Student: The target is the YchJ-like middle NTF2-like domain-containing protein from Thiopseudomonas alkaliphila.

Target sequence: MKSALCVCGSGQAAQQCCLPLHQGQWAETPEQLMRSRYAAFVEQQIDYLVNTTHPAQQHGLDLPAIWQWSQRSQWQGLEVLHWDYLNPEQTLATVSFIARWAESGVAQQHQECSMFIRRADQRWYFLDPTVQVKTKRNEPCPCLSGKKIKQCCLRELALQKQ

Starting minibinder: MELKELLEELLRIFEKELEEGGEFSPEFAEAFQQVIRFVKRQEEMSEEEKRSLIRKLFLFFFIYFLENQ

Here is the predicted structure of the unmutated complex.
């Protein structure tokens, strides 16, 4: 077989897996999106990583850091453990995975449960937990403490770093 | 009870409240705090894992709220 298998670990040829997505097609499932984002890290498709991150977080992405990590890493594989929809409308989902790579010959791995949302445009987007969301100043806190969101839940999370 | 089941129930409450007024209710806030307390009690999770999960949950519902305004 002359076709190379996709680096995402799906067992499919790249031309029938992640390559069309990097070329403009859109992921149909959260798993496909996760696999294609991993492949984008391997192949340094930085615009794909930006465009598939939720729009409220795109301006907060550290593109130089993403580029440097993608470039210097010797990617060793992706293992998708499981994924689930969280609602009957299938607009909210999680994907659990292990990503493996080496840096300067030292093996690394990261296990994560990533969260995804399907927006009104019917496209899936990654929610990056390391990137702040732009908020209106007076957005209410979900805990109903009477405090603004930046003064309540975000502050308490930072104070509970133990 | 599994975290997924708690999240599904919390989401159900949240979606009902969005239909009725688009604001966080006391019922949602109490349920959200129960999820946070559940996560904090997990002895198998490191403190960093607990913080990361709580941050993800917060991000998830906040963005979902913004999408439905």
């Amino acid at each position: 077989m002359k076709s190379a298998l996709c680096v995402c670990g799906s067992g499919q040829a790249a031309q029938q897996c992640c390559l069309p997505l990097h070329q403009g097609q859109w992921a149909e499932t959260p798993e496909q999106l996760m696999r294609s984002r991993y492949a984008a890290f391997v192949e340094q498709q930085i615009d794909y990583l930006v465009n598939t991150t939720h729009p409220a977080q795109q301006h907060g992405l550290d593109l130089p850091a993403i580029w440097q990590w993608s470039q210097r890493s010797q990617w060793q594989g992706l293992e998708v453990l499981h994924w689930d929809y969280l609602n009957p409308e299938q607009t909210l989902a999680t994907v659990s995975f292990i990503a493996r790579w080496a840096e300067s010959g030292v093996a690394q791995q990261h296990q994560e449960c990533s969260m995804f949302i399907r927006r009104a445009d019917q496209r899936w987007y990654f929610l990056d937990p390391t990137v702040q969301v732009k908020t209106k100043r007076n957005e209410p806190c979900p805990c109903l403490s009477g405090k603004k969101i930046k003064q309540c839940c975000l502050r308490e999370l930072a104070l509970q770093k133990q | 009870m599994e975290l997924k089941e708690l999240l599904e129930e919390l989401l159900r409450i949240f979606e009902k409240e969005l239909e009725e007024g688009g604001e966080f209710s006391p019922e949602f806030a109490e349920a959200f705090q129960q999820v946070i307390r559940f996560v904090k009690r997990q002895e198998e999770m490191s403190e960093e894992e607990k913080r990361s999960l709580i941050r993800k949950l917060f991000l998830f519902f906040f963005i979902y709220f913004l999408e439905n305004q």

All structures and outcomes here are computed, with binding judged by a predicted interface score rather than by experiment.

Round one is Gln33Asn + Leu57Val + Phe65Lys. What do the original binder residues touch?

Tutor: Gln33 grazes the target's Cys143, Leu57 grazes its Met115, and Phe65 has no consistent partner. The variant is inferior by the score. It has no reliable predicted placement, and no single mutation can be blamed.

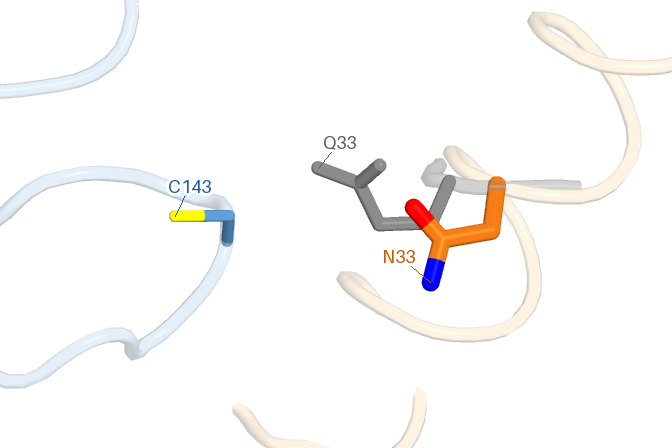
Gln33Asn, overlaid on the earlier pose, near Cys143, with the old side chain gray, the new one orange and target residues blue. Throughout, dashed lines are the polar contacts of just the one model drawn; the text goes by what most predictions agree on, which may be fewer bonds.

Student: What about Ile54Val + Phe58Leu + Leu66Phe?

Tutor: Ile54 rests on the target's Leu157 and Phe58 on its Pro142 and Cys153, while Leu66 brushes its Val133 and Glu139. This combination is far inferior to the start. Its binding geometry is uncertain, leaving the cause open.

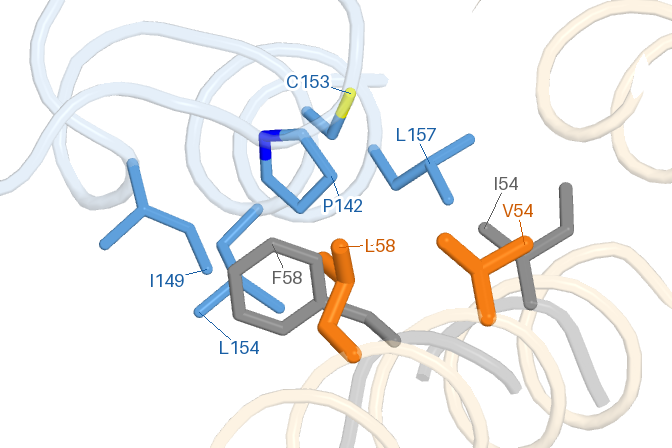
Phe58Leu and Ile54Val beside the target's Pro142, Cys153 and Leu157.

Student: And Glu47Met + Tyr64Val + Gln69Tyr?

Tutor: Only Tyr64 has a regular partner, the target's Leu92. By the score the result is inferior, and it docks unconvincingly. Valine may be too short to reach Leu92, but that mutation is not isolated.

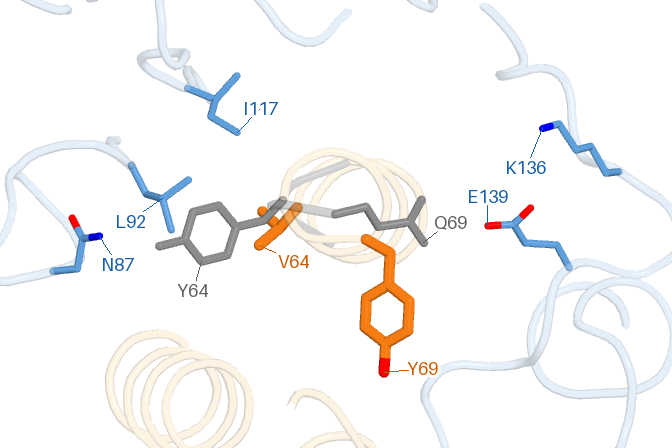
Tyr64Val and Gln69Tyr with the target's Leu92, Ile117 and Glu139.

Student: What does Phe65Met do?

Tutor: It replaces a ring with no lasting hold on the target. The score is about level, so the start remains the best design so far. Methionine finds no partner either, though the binder's Arg55 gains a hydrogen bond to the target's Gln160. Either nonpolar side chain seems acceptable.

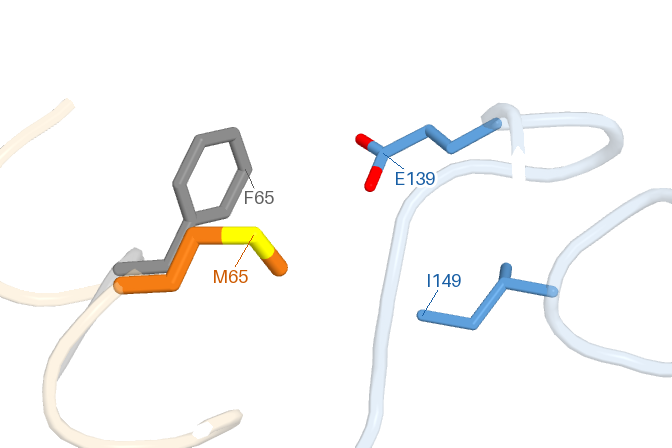
Phe65Met near the target's Glu139 and Ile149.

Student: Next comes Glu67Lys.

Tutor: Glu67 hydrogen-bonds to the target's His54 and forms a salt bridge with its Arg119. Lysine is far inferior, with no trustworthy pose. Reversing the charge probably turns attraction to Arg119 into repulsion.

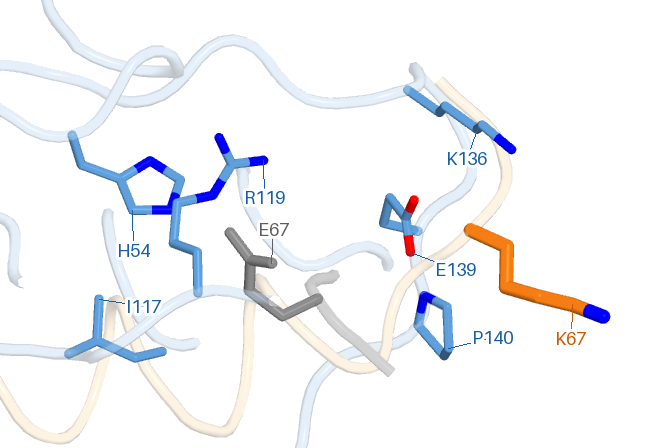
Glu67Lys, overlaid on the earlier pose, near the target's His54 and Arg119.

Student: How does Phe65Arg fare?

Tutor: Phe65 again has no firm contact to lose. The score rates arginine inferior, and its placement is unresolved. Contacts don't explain this, but with methionine tolerated and lysine part of an inferior variant, positive charge may be unwelcome here.

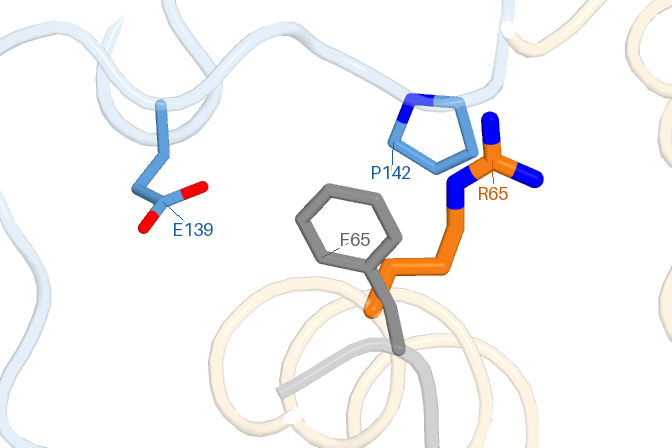
Phe65Arg, overlaid on the earlier pose, near the target's Glu139 and Pro142.

Student: And Leu59Tyr?

Tutor: Leu59 sits against the target's Leu127 and Pro129. Tyrosine comes out inferior. No dependable complex emerges, but a bulky ring with a polar tip may fit this nonpolar patch poorly.

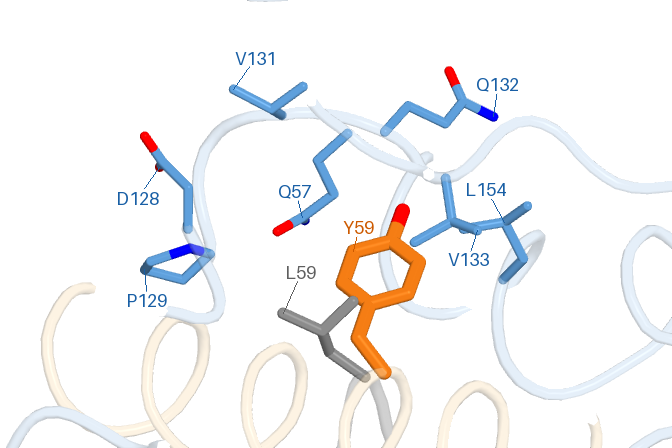
Leu59Tyr among the target's Gln57, Pro129 and Val133.

Student: What happens with Lys56Arg?

Tutor: Lys56 hydrogen-bonds to the backbone of the target's Cys113 and lies along its Met115 and Pro129. Arginine is inferior by the score, with an uncertain pose. The charge is unchanged, so lysine's slimmer tip may matter.

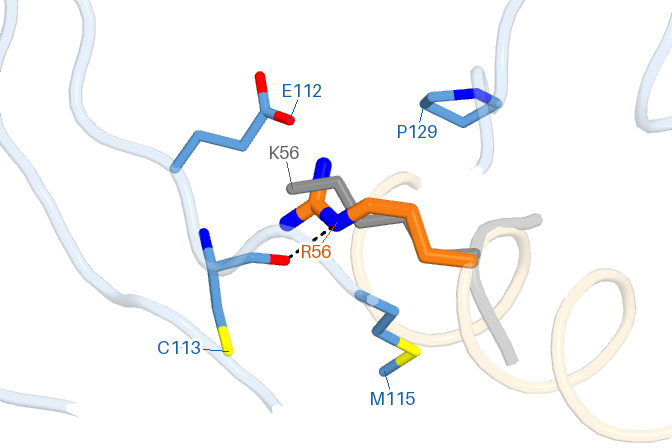
Lys56Arg near the target's Cys113, Met115 and Pro129.

Student: What about Phe58Leu alone?

Tutor: Phe58, on the third helix, meets the target's Pro142 and Cys153. Leucine is superior, and this becomes the best design so far. It keeps both partners and adds the target's Leu157, while the binder's Phe24 gains the target's Pro140 and Cys141. A smaller hydrophobic side chain may let this region settle closer. Round two's loss therefore probably involves the accompanying mutations.

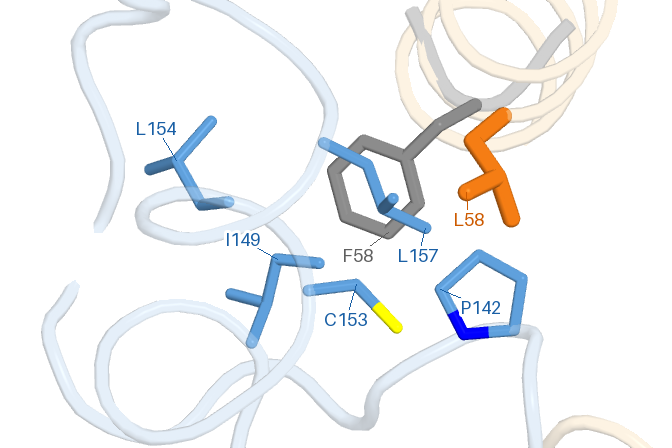
Phe58Leu with the target's Pro142, Cys153 and Leu157.

Student: On that design, how does Lys56Arg + Phe60Tyr + Leu66Trp do?

Tutor: Lys56 now also forms a salt bridge with the target's Glu112. Phe60 covers the target's Leu92, Met115 and Leu127, and Leu66 touches its Glu139. The trio is far inferior and cannot be placed reliably. Arginine is already suspect, and a hydroxyl in Phe60's greasy surroundings could add to the cost.

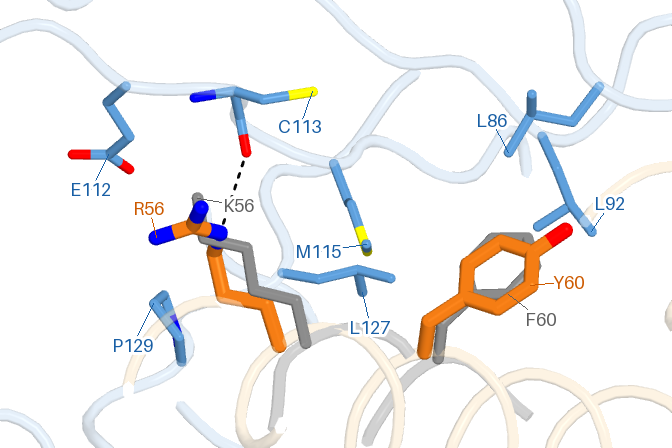
Lys56Arg and Phe60Tyr by the target's Leu92, Glu112, Met115 and Leu127.

Student: Then Ile36Val + Lys40Arg + Glu67Asp?

Tutor: Ile36 and Lys40, on the second helix, have no regular partners, while Glu67 holds the target's His54 and Arg119. By the score this is far superior, so all three join Leu58 in the best design so far. Asp67 keeps the hydrogen bond and salt bridge, Arg40 skims the target's Glu156, and Val36 still lacks a partner. On the first helix, Leu3 gains the target's Cys113 and Met115, and Glu8 its Leu86. A shorter acid might seat the binder more snugly, but the credit belongs to the set.

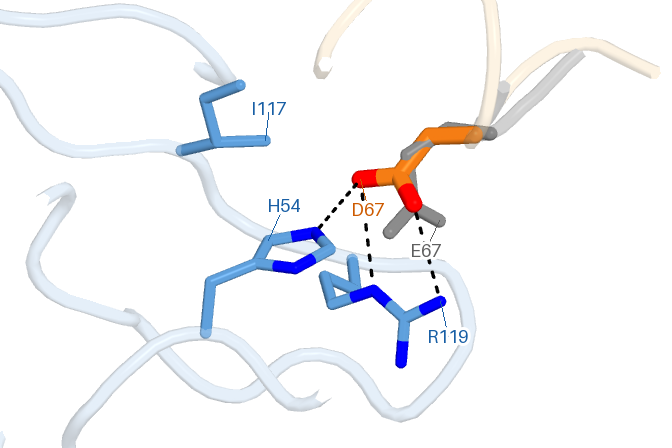
Glu67Asp with the target's His54, Ile117 and Arg119.

Student: What comes of Glu8Lys + Lys56Gln + Leu59Val?

Tutor: Glu8 leans on the target's Leu86, Lys56 on its Cys113, Met115 and Pro129, and Leu59 on its Leu127, Asp128 and Pro129. The variant is far inferior to the best design so far. Gln56 preserves lysine's contacts, but Lys8 and Val59 make only glancing ones. Valine may underfill a site that tyrosine overfills, though it is not tested alone.

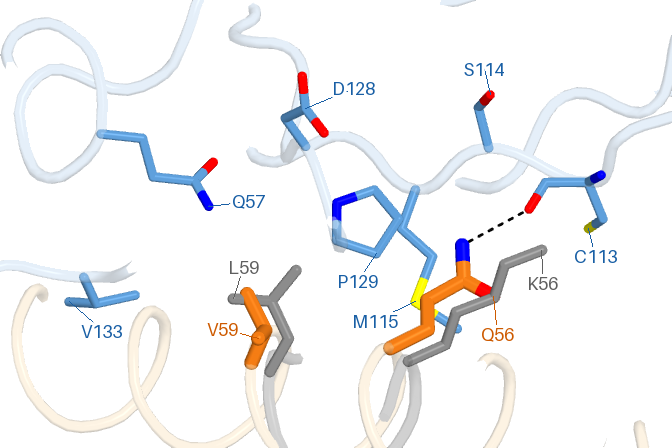
Leu59Val and Lys56Gln near the target's Cys113, Met115 and Pro129.

Student: And Ile63Val?

Tutor: Ile63 nestles among the target's His54, Gln57, Leu127 and Val133. Removing one carbon gives a far inferior score. Valine loses Gln57, and the binder's Leu3 and Lys4 lose their packing against the target. Filling this site may help position the whole binder.

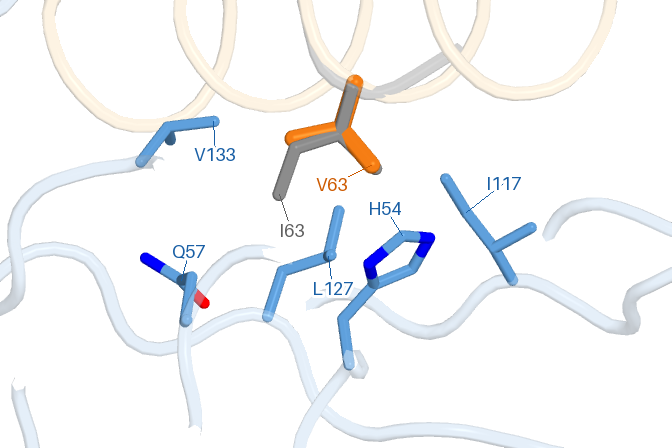
Ile63Val among the target's His54, Gln57, Leu127 and Val133.

Student: What does Glu8Lys do by itself?

Tutor: Glu8 lies against the target's Leu86. Lysine is far inferior, enough that it could account for round twelve. It only brushes the target's Asp84 and Leu86, forming no salt bridge, while the binder's Leu7 loses Leu86 and its Leu3 loses Cys113 and Met115. The first helix seems to shift, though why is unclear.

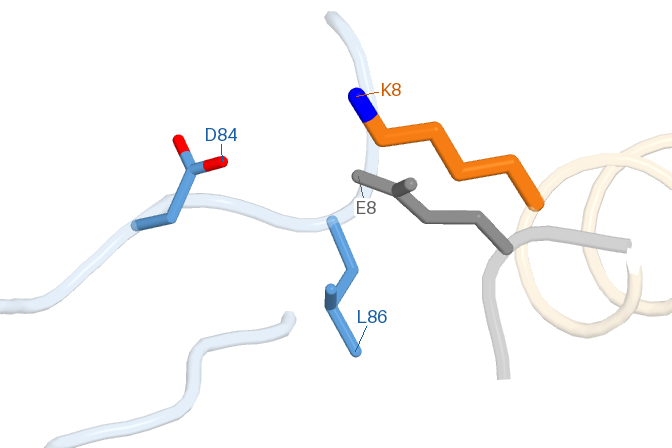
Glu8Lys beside the target's Asp84 and Leu86.

Student: How about Gln33Glu + Glu49Gln + Lys56Gln?

Tutor: Gln33 now hydrogen-bonds to the backbone of the target's Cys143, as Lys56 does to that of Cys113; Glu49 has no fixed partner. The score puts this variant far below the best design so far. Glu33 loses its contact, plausibly because glutamate cannot donate a hydrogen bond. Gln49 grazes the target's Gln111, and Gln56 bonds to the backbone of Met115 instead. Their separate effects are unknown.

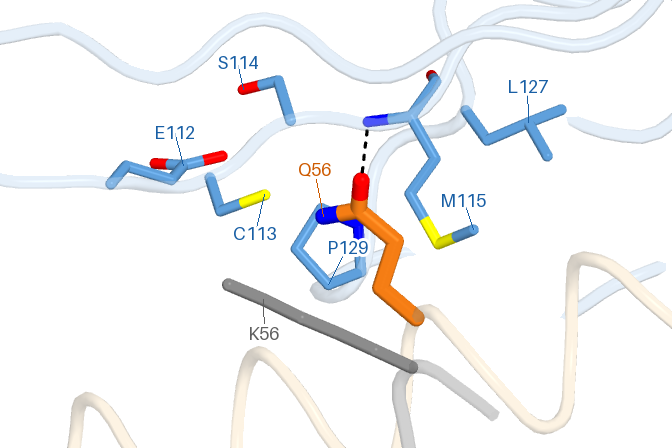
Lys56Gln with the target's Cys113, Met115 and Pro129.

Student: And Ala29Phe + Lys56Gln + Leu57Val?

Tutor: Ala29 tucks against the target's Cys143 and Leu144, Lys56 has its bond to Cys113, and Leu57 has no consistent contact. Together the mutations are far inferior. Phe29 trades its partners for the target's Pro142, perhaps for lack of room. Gln56 loses the hydrogen bond, and Val57 just reaches the target's Met115.

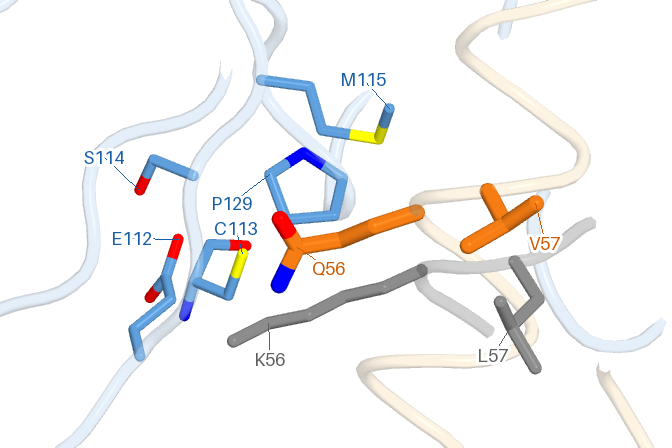
Lys56Gln and Leu57Val near the target's Cys113, Met115 and Pro129.

Student: What about Lys4Ile + Lys56Gln + Gln69Asn?

Tutor: Lys4 forms a salt bridge with the target's Asp84, Lys56 bonds to its Cys113, and Gln69 has no steady partner. This too is far inferior by the score. Ile4 cannot form the bridge and merely skims the target's Leu86, Gln56 lacks the hydrogen bond, and Asn69 gains nothing. Losing both polar anchors is a plausible cause, though Lys56Gln never appears alone.

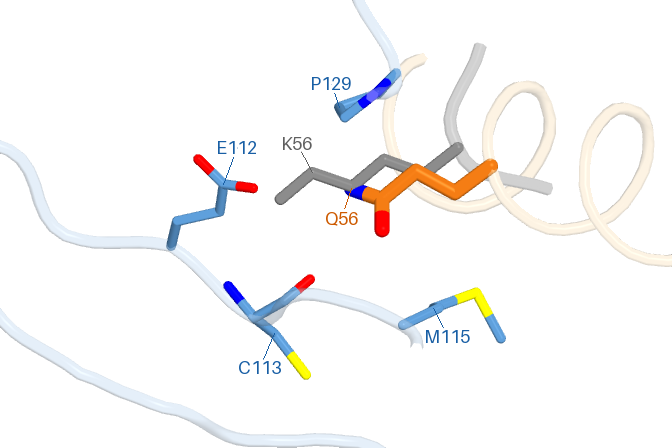
Lys56Gln near the target's Glu112, Cys113 and Pro129.

Student: Which design is best overall?

Tutor: The one from round eleven, carrying Ile36Val + Lys40Arg + Phe58Leu + Glu67Asp. It is far superior to the start by the score, with a confidently predicted interface.

Final sequence: MELKELLEELLRIFEKELEEGGEFSPEFAEAFQQVVRFVRRQEEMSEEEKRSLIRKLLLFFFIYFLDNQ

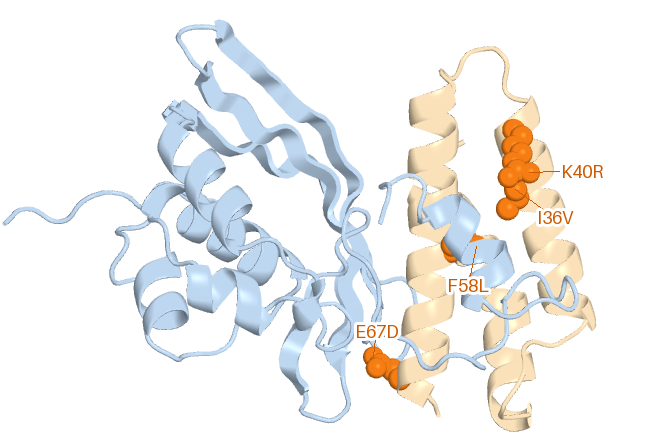
The final complex, with the target pale blue, the binder pale orange and side chains that differ from the start as orange spheres.

Student: What does this target want from a binder?

Tutor: The predictions favor a third helix with closely fitted hydrophobic side chains: Leu58 by the target's Leu157, Leu59 on its Leu127 and Pro129, and Ile63 between its His54 and Val133. Phe60 and Phe62 extend that surface, though neither is tested alone. Polar anchors flank it: lysine at 56 for the target's Cys113 backbone, and an acid at 67 for its His54 and Arg119.

On the first helix, the modelled binder keeps Glu8 and lays leucines 3, 7 and 11 across the target's strands, with Lys4 paired to the target's Asp84. The binder's Phe24, small Ala29 and hydrogen-bonding Gln33 hold the target's loop from Pro140 to Leu144.

The predictions disfavor positive charge at binder positions 8, 65 and 67, arginine at 56, tyrosine at 59 and valine at 63. Even conservative swaps can carry a large predicted cost here.